Side-chain replacements in a minibinder against bacterial glutathione S-transferase GST-6.0

The site on bacterial glutathione S-transferase GST-6.0 posed a mixed chemical problem. Leucines, valines and prolines lay among charged side chains and exposed backbone, so a binder had to cover greasy surface without stranding polar groups away from water. All structures and binding outcomes described here were computed, and none came from an experiment.

The target sequence was: MLKLHFAPNSRAQRSLWLLEELGLPYELNRMDFHPKDLKSDDHKARHPLGRIPVLDDGDISIFESGAIAEYILERHKNGGLKPAVDDPIYPEYLQWFHYCEGMVMPPVNTIVVHTLLLPPERQDETVRGQAQRLLTRALAPVNDAMEGREYILGDFSVVDTMLGHAIYMSNRLGCVTDEMTNLKAYVERLETRPAFQKAMSA

The starting 74-residue minibinder was: SKYTKEEQIDLFVAFRVYFTILEDGQEGLSDEEVEKKIKEQKKKLNSEEGKDFKALVEKAIKQGVLLPIIFSLY

Here is the predicted structure of the unmutated complex.
């Protein structure tokens, strides 16, 4: 039995969204997203830094939303929602799957730290501005690649549950510009999916 | 939203305190010491000194983006 350790409004939404798109049975351990609970000894036994998501599959526990996505697809859906290794689009799948945490989320994290998490007197406008420019530059190639596509690889795929979620959050930060028309339309399309709606409102 | 305005502010202050504890290498603080820091930071947020930052936080709450933005880091 798959069990997802989850909190509302978190990166765990990616994993919940994927489970719903796949129609897989799962248990949901809904945690209050309070730092005391996340940093508790109980949760640190699941994740060494007290973060989410964490997926349990019997005695197996795994963290990192990208690793969870690949694990689910290979162990429980025979690789569904990703291209076969010999598919011509397979290299592009790898590229955009890893682009999420490698290029998009780091500047997102920096913006949030220097806008909200650090006390105002410790916030740095130069660091924040650099991160904002880096995020804009990172999103522009995705906007260009989306030309003529409904989803990042054309058809809906696991990449959308990762990079699409990161783009959805970047848009809520105000970092998807009006000139990124393909990404604006893409976010609206994601919001129409029942599995997305369920995961984002969970 | 699942959370009231006051609940969102309480969670926001708690996340800021835990974040700064980590930044300052103070992970060994007791629950009571952490709660004291949370109360102090909430008082500071509600003070005249904190009014501009509180307005930013309240704007983010009104737009429904405060917790989603913070939680995206975790």
């Amino acid at each position: 039995m798959l069990k997802l350790h989850f909190a509302p409004n978190s990166r765990a939404q990616r994993s919940l969204w994927l489970l719903e798109e796949l129609g897989l049975p799962y248990e949901l351990n809904r945690m209050d997203f309070h730092p005391k609970d996340l940093k508790s000894d109980d949760h640190k036994a699941r994740h060494p830094l007290g973060r989410i998501p964490v997926l349990d599959d019997g005695d197996i526990s795994i963290f990192e939303s990208g690793a969870i996505a690949e694990y689910i697809l290979e162990r429980h859906k025979n690789g569904g929602l990703k291209p076969a290794v010999d598919d011509p689009i397979y290299p592009e799948y790898l590229q955009w799957f890893h682009y999420c945490e490698g290029m998009v989320m780091p500047p997102v994290n920096t913006i949030v730290v220097h806008t909200l998490l650090l006390p105002p007197e410790r916030q740095d406008e130069t660091v924040r501005g650099q991160a904002q420019r880096l995020l804009t530059r990172a999103l522009a190639p995705v906007n260009d690649a989306m030309e003529g596509r409904e989803y990042i690889l054309g058809d809906f795929s696991v990449v959308d549950t990762m990079l699409g979620h990161a783009i959805y959050m970047s848009n809520r930060l105000g970092c998807v510009t009006d000139e990124m028309t393909n990404l604006k339309a893409y976010v609206e399309r994601l919001e129409t999916r029942p599995a997305f709606q369920k995961a984002m409102s969970a | 939203s699942k959370y009231t305005k006051e609940e969102q502010i309480d969670l926001f202050v708690a996340f800021r305190v835990y974040f700064t504890i980590l930044e300052d290498g103070q992970e060994g603080l007791s629950d009571e010491e952490v709660e004291k820091k949370i109360k102090e930071q909430k008082k500071k947020l509600n003070s005249e000194e904190g009014k501009d930052f509180k307005a930013l936080v309240e704007k983010a709450i009104k737009q429904g983006v405060l917790l989603p933005i913070i939680f995206s880091l975790y």

Each candidate carried one or two replacements in the binder and was ranked against the template, meaning the best design up to that point.

The first candidate carried F71→E, in the binder's fourth helix, where the phenylalanine had rested against target N9, S10 and F33. The replacement was predicted to weaken binding. Glutamate hydrogen-bonded to the backbone of target R11 but lost F33, and the new bond probably did not repay the cost of partly burying a charge.

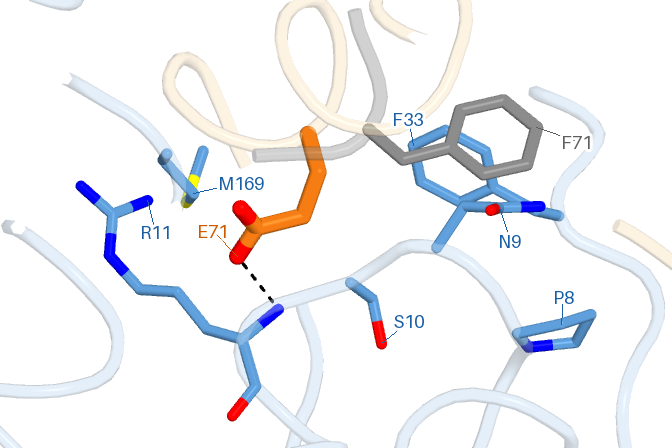
F71→E beside target N9, S10, R11 and F33, with the old side chain gray, the new one orange and target residues blue. Only one of the repeated predictions is pictured each time, with dashes for its possible hydrogen bonds; the text goes by what most predictions agree on, which may be fewer bonds.

F71→Q exchanged the same ring for a neutral amide. Put simply, the binder was expected to stick just as before, and the template stayed. Glutamine touched target N9 and F33. Because it resembles glutamate in shape, the comparison pointed to charge as the earlier difficulty.

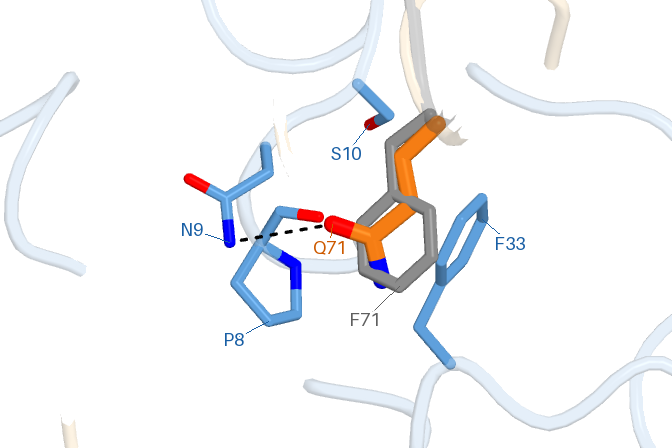
F71→Q with target N9, S10 and F33.

The next candidate combined F15→Q and I69→E. Binder F15, in the first helix, had nestled among target F33, P35 and L38, while I69, in the fourth, had met target V112 and L173. Per the model, binding moved downward. The binder shifted its pose, with Q15 bonding to the backbone of target F33 and E69 forming a salt bridge with target R11. Lost hydrophobic packing was a plausible cause, though neither replacement could be blamed alone.

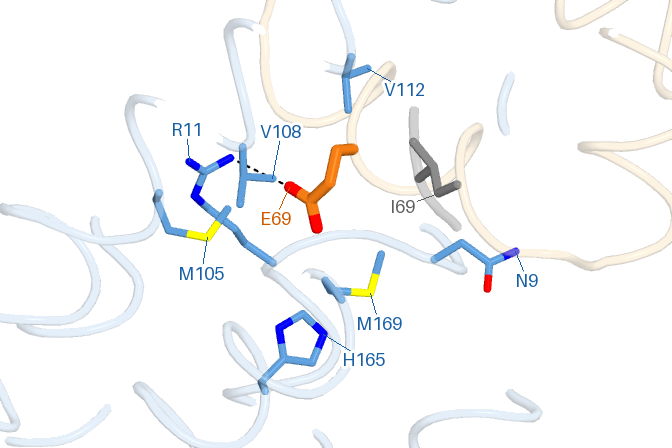
I69→E near target N9, R11 and V112, with the old binder laid onto the new pose.

L11→F came with S72→E. Binder L11, in the first helix, had touched target H34, and S72, in the fourth, had touched target M169 while bonding through its backbone to R11. This variant's affinity was estimated to be lower than the template's. The phenylalanine reached target F33 as well as H34, and the glutamate traded the serine's partners for hydrogen bonds to target R51 and N109. Either added bulk or a poorly hydrated charge might have been responsible.

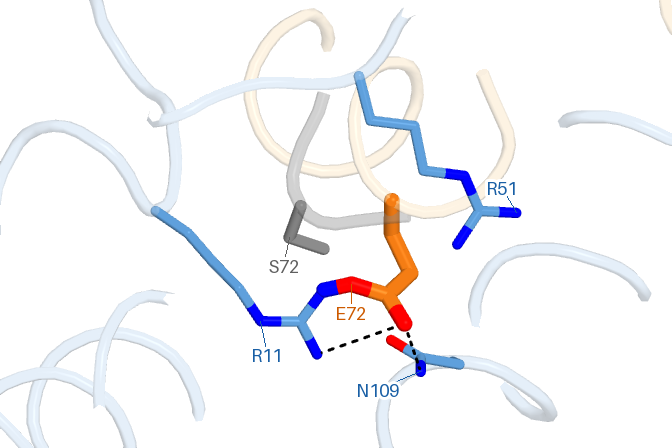
S72→E with target R11, R51 and N109, the old binder overlaid on the new pose.

R16→Q changed a first-helix arginine that had lain against target L116 and L117 and hydrogen-bonded to their backbone. The binder bearing it was predicted to stick far better, and it became the template. Glutamine preserved the bonding and still touched target L117. It probably satisfied the same backbone groups without drawing a long, charged side chain onto a leucine-rich surface.

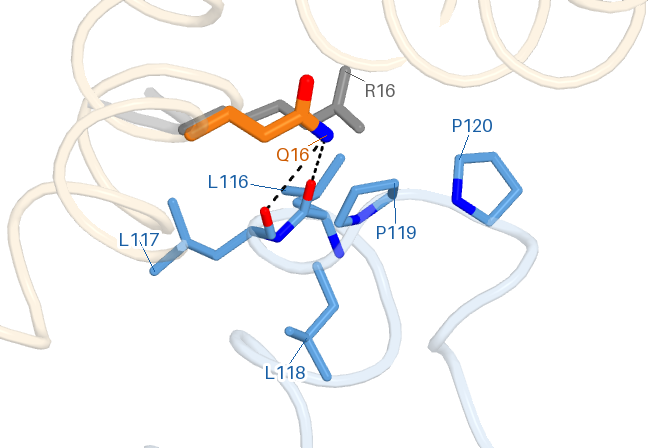
R16→Q alongside target L116, L117, L118 and P119.

D24→S and F71→T were then tried together. Binder D24, in the first helix, had formed a salt bridge with target R122, and F71 still sat against target N9, S10 and F33. The pair weakened predicted binding. Threonine kept those neighbours and bonded to the backbone of N9, whereas serine found no lasting partner and binder E23 took over target R122. The substitute bridge may have been poorer, but the threonine's part could not be separated.

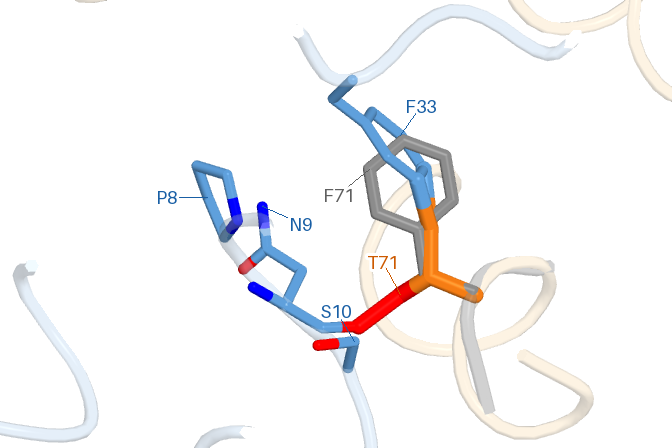
F71→T next to target N9, S10 and F33.

L73→H altered a fourth-helix leucine in contact with target N109, V112 and L117. In short, the modelled binder held on about as tightly as before, and leucine stayed. Histidine retained target L117 and gained a bond from its backbone to target R51, perhaps offsetting the lost packing.

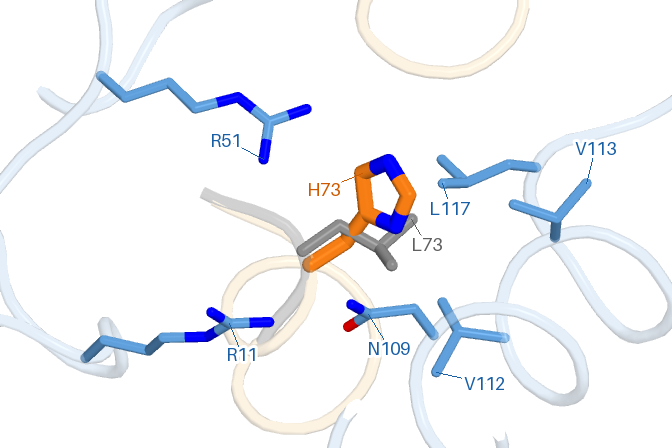
L73→H among target R51, N109, V112 and L117.

F53→R replaced a third-helix ring that had leaned on target L116 and P120. Computed binding fell relative to the template. Arginine kept P120 and bonded to the backbone of target L116 and L118, while binder Q16 lost its own bond to L116. The arginine seemed to compete with a useful neighbour while bringing charge to a greasy patch.

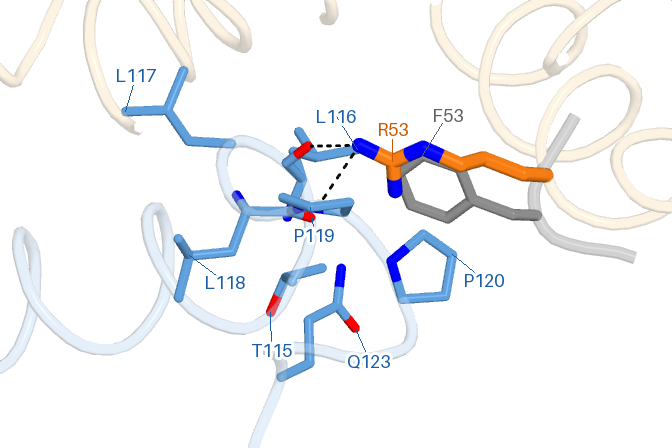
F53→R with target L116, L118 and P120.

P68→H changed a fourth-helix proline that had touched target N9 and R172. Affinity was estimated to be close to the template's, so proline remained. Histidine additionally reached target Y168 and M169 and hydrogen-bonded to Q13 and R172. The richer contacts did not explain the level result.

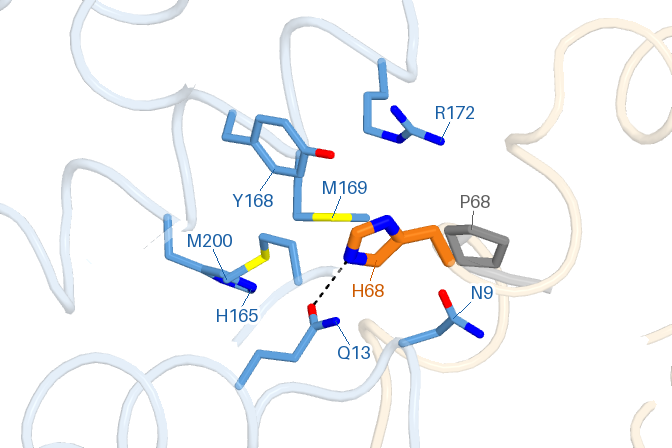
P68→H amid target N9, Q13, Y168, M169 and R172.

F71→V put a small branched side chain where the ring had met target N9, S10 and F33. This binder was predicted to stick about as well as the template, which was retained. Valine reached the same residues, suggesting again that the ring was dispensable.

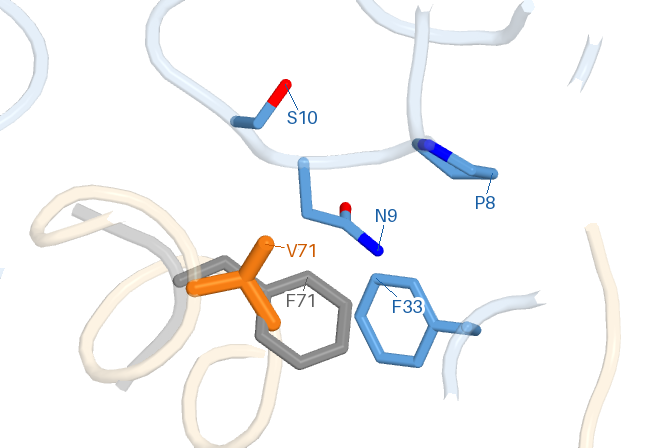
F71→V facing target N9, S10 and F33.

K2→D was paired with F53→W. Binder K2, in the opening loop, had only grazed target P8, and F53 had covered target L116 and P120. Together they weakened binding in the model. Aspartate made no persistent contact. Tryptophan added target T115, but binder Q16 lost its bond to target L116, and both Q16 and binder L73 parted from target L117. Crowding by the larger ring was plausible, although the charge reversal could have contributed.

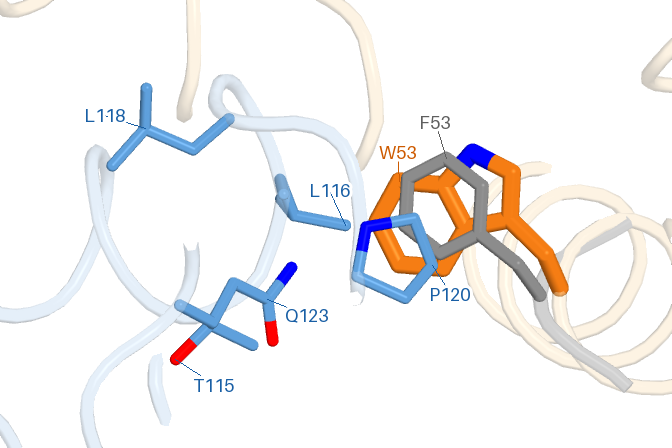
F53→W against target T115, L116 and P120.

F71→G removed the side chain facing target N9, S10 and F33 altogether. Put simply, the binder was predicted to stick more tightly, and the replacement joined R16→Q in the template. Glycine only brushed that surface, and binder P68 and Y74 lost touch with target N9 and F33 respectively, so contacts did not account for the gain. Possibly the helix settled more easily beside the target loop with no side chain there.

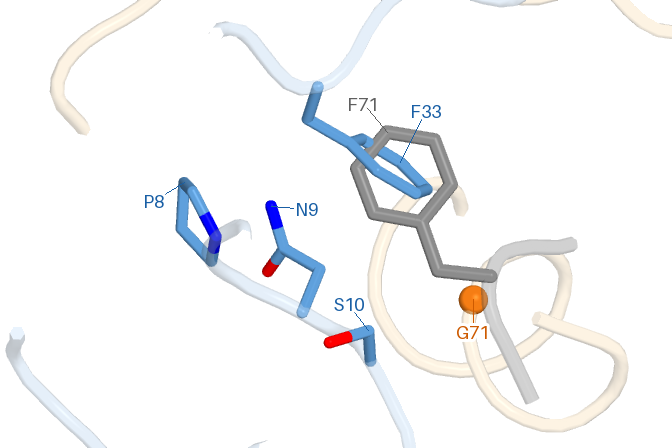
F71→G by target N9, S10 and F33.

S72→R enlarged the adjacent serine, whose backbone had bonded to target R11. Per the model, binding moved downward. Arginine kept that bond, added another to the backbone of target N9 and lay against M105, V108 and M169. Those nonpolar surroundings probably suited a charge poorly.

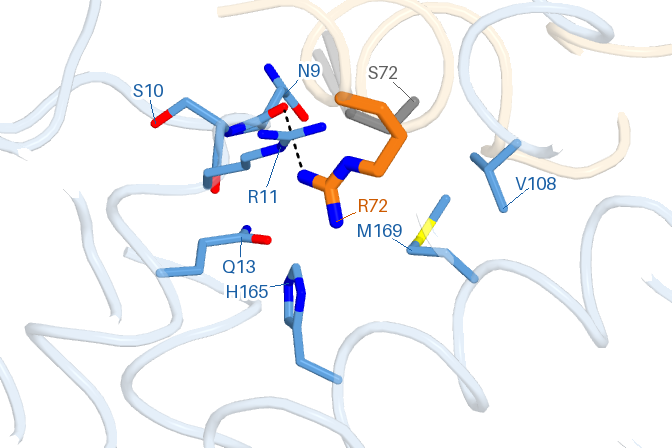
S72→R with target N9, R11, V108 and M169.

Another candidate joined L22→E to F53→Q. Binder L22, in the first helix, had lacked a stable target partner, while F53 had rested on target L116 and P120. Affinity was estimated to be higher than the template's, and both replacements were carried forward. Glutamate formed a salt bridge with target K39. Glutamine kept target P120 and hydrogen-bonded to Q123 and the backbone of T115, and binder Q16 gained contact with target L118 and P119. Glutamine may have accommodated Q16 better than arginine or tryptophan had, but the salt bridge could equally have supplied the gain.

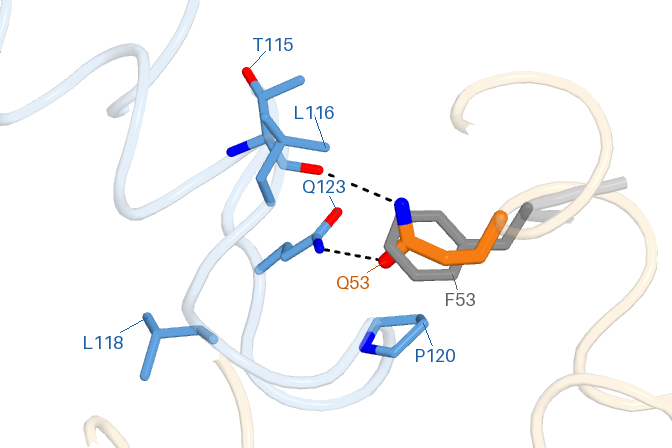
F53→Q near target T115, P120 and Q123.

S72→A removed the hydroxyl from the serine bonded to target R11. The resulting binder was expected to stick as well as the template and was not adopted. The bond survived, understandably, because it came from the binder's backbone.

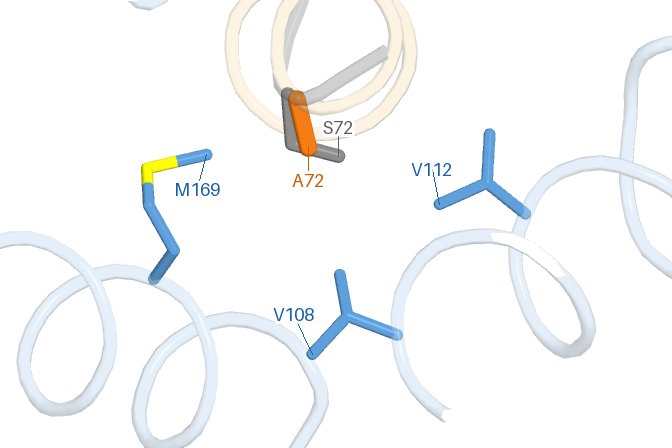
S72→A beside target V108, V112 and M169.

Y3→F trimmed a tyrosine in the opening loop that had made glancing contact with target F33. It had no clear effect on predicted binding, and tyrosine stayed. Phenylalanine held no regular contact, consistent with a peripheral position.

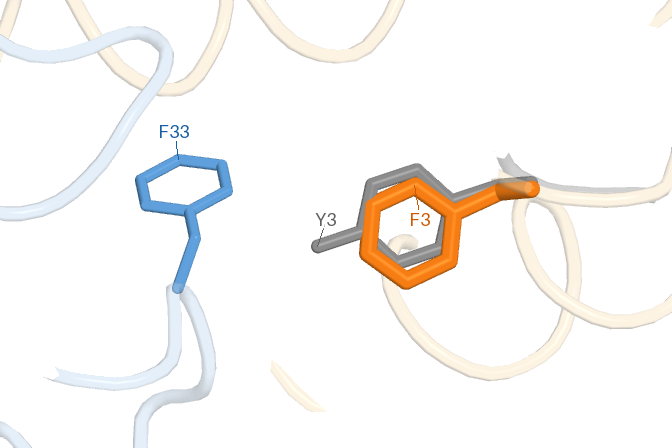
Y3→F with target F33.

V65→W enlarged a fourth-helix valine lying against target R172. In plain terms, the modelled binder stuck much as before, leaving the template unchanged. Tryptophan also met R172. Elsewhere binder G71 gained a backbone bond to target R11, while binder L56 and I69 lost target T115 and L116 respectively, so gains and losses may have cancelled.

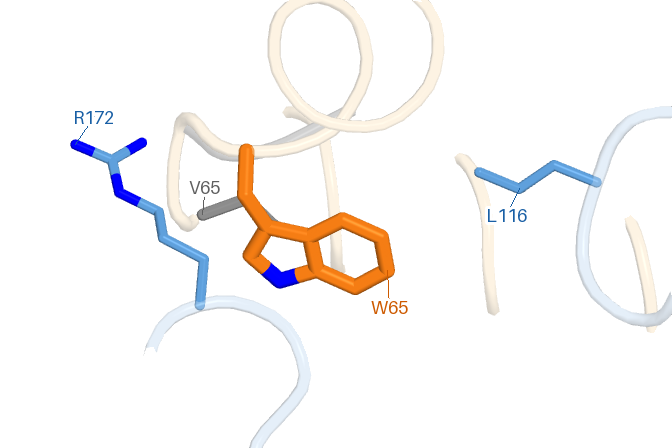
V65→W near target L116 and R172.

The best design overall carried R16→Q, L22→E, F53→Q and F71→G. Its predicted binding was far better than that of the start, and its interface was modelled with confidence.

Its sequence was: SKYTKEEQIDLFVAFQVYFTIEEDGQEGLSDEEVEKKIKEQKKKLNSEEGKDQKALVEKAIKQGVLLPIIGSLY

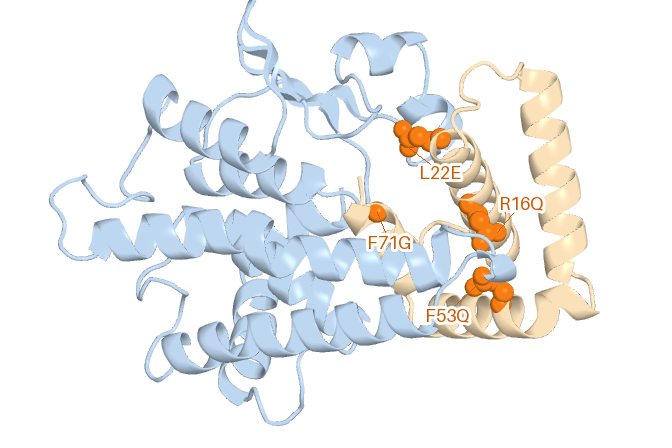
The final complex, with the target pale blue, the binder pale orange and side chains differing from the start as orange spheres.

Taken together, the predictions favored a hydrophobic interface with neutral hydrogen-bonding groups near the target's leucines. Binder F15 and Y18 covered the region around target P35, while binder F12, F19, L66, I69 and L73 covered the stretch from target V112 to L118. Making binder positions 15 and 69 polar together was disfavored, although 73 tolerated histidine. The clearest preference was for glutamine over arginine at binder position 16. Glutamine at 53 and glutamate at 22 were favored as a pair, and binder E22, D24 and K44 met opposite charges at target K39, R122 and E121.

In the binder's fourth helix, the predictions favored glycine at 71 and a small residue, serine or alanine, at 72, while larger rings at 65 or 68 offered no clear benefit. They argued against glutamate at 71, arginine at 53 or 72 and, by inference, any neighbour that disturbed the hold of binder Q16 on the target backbone.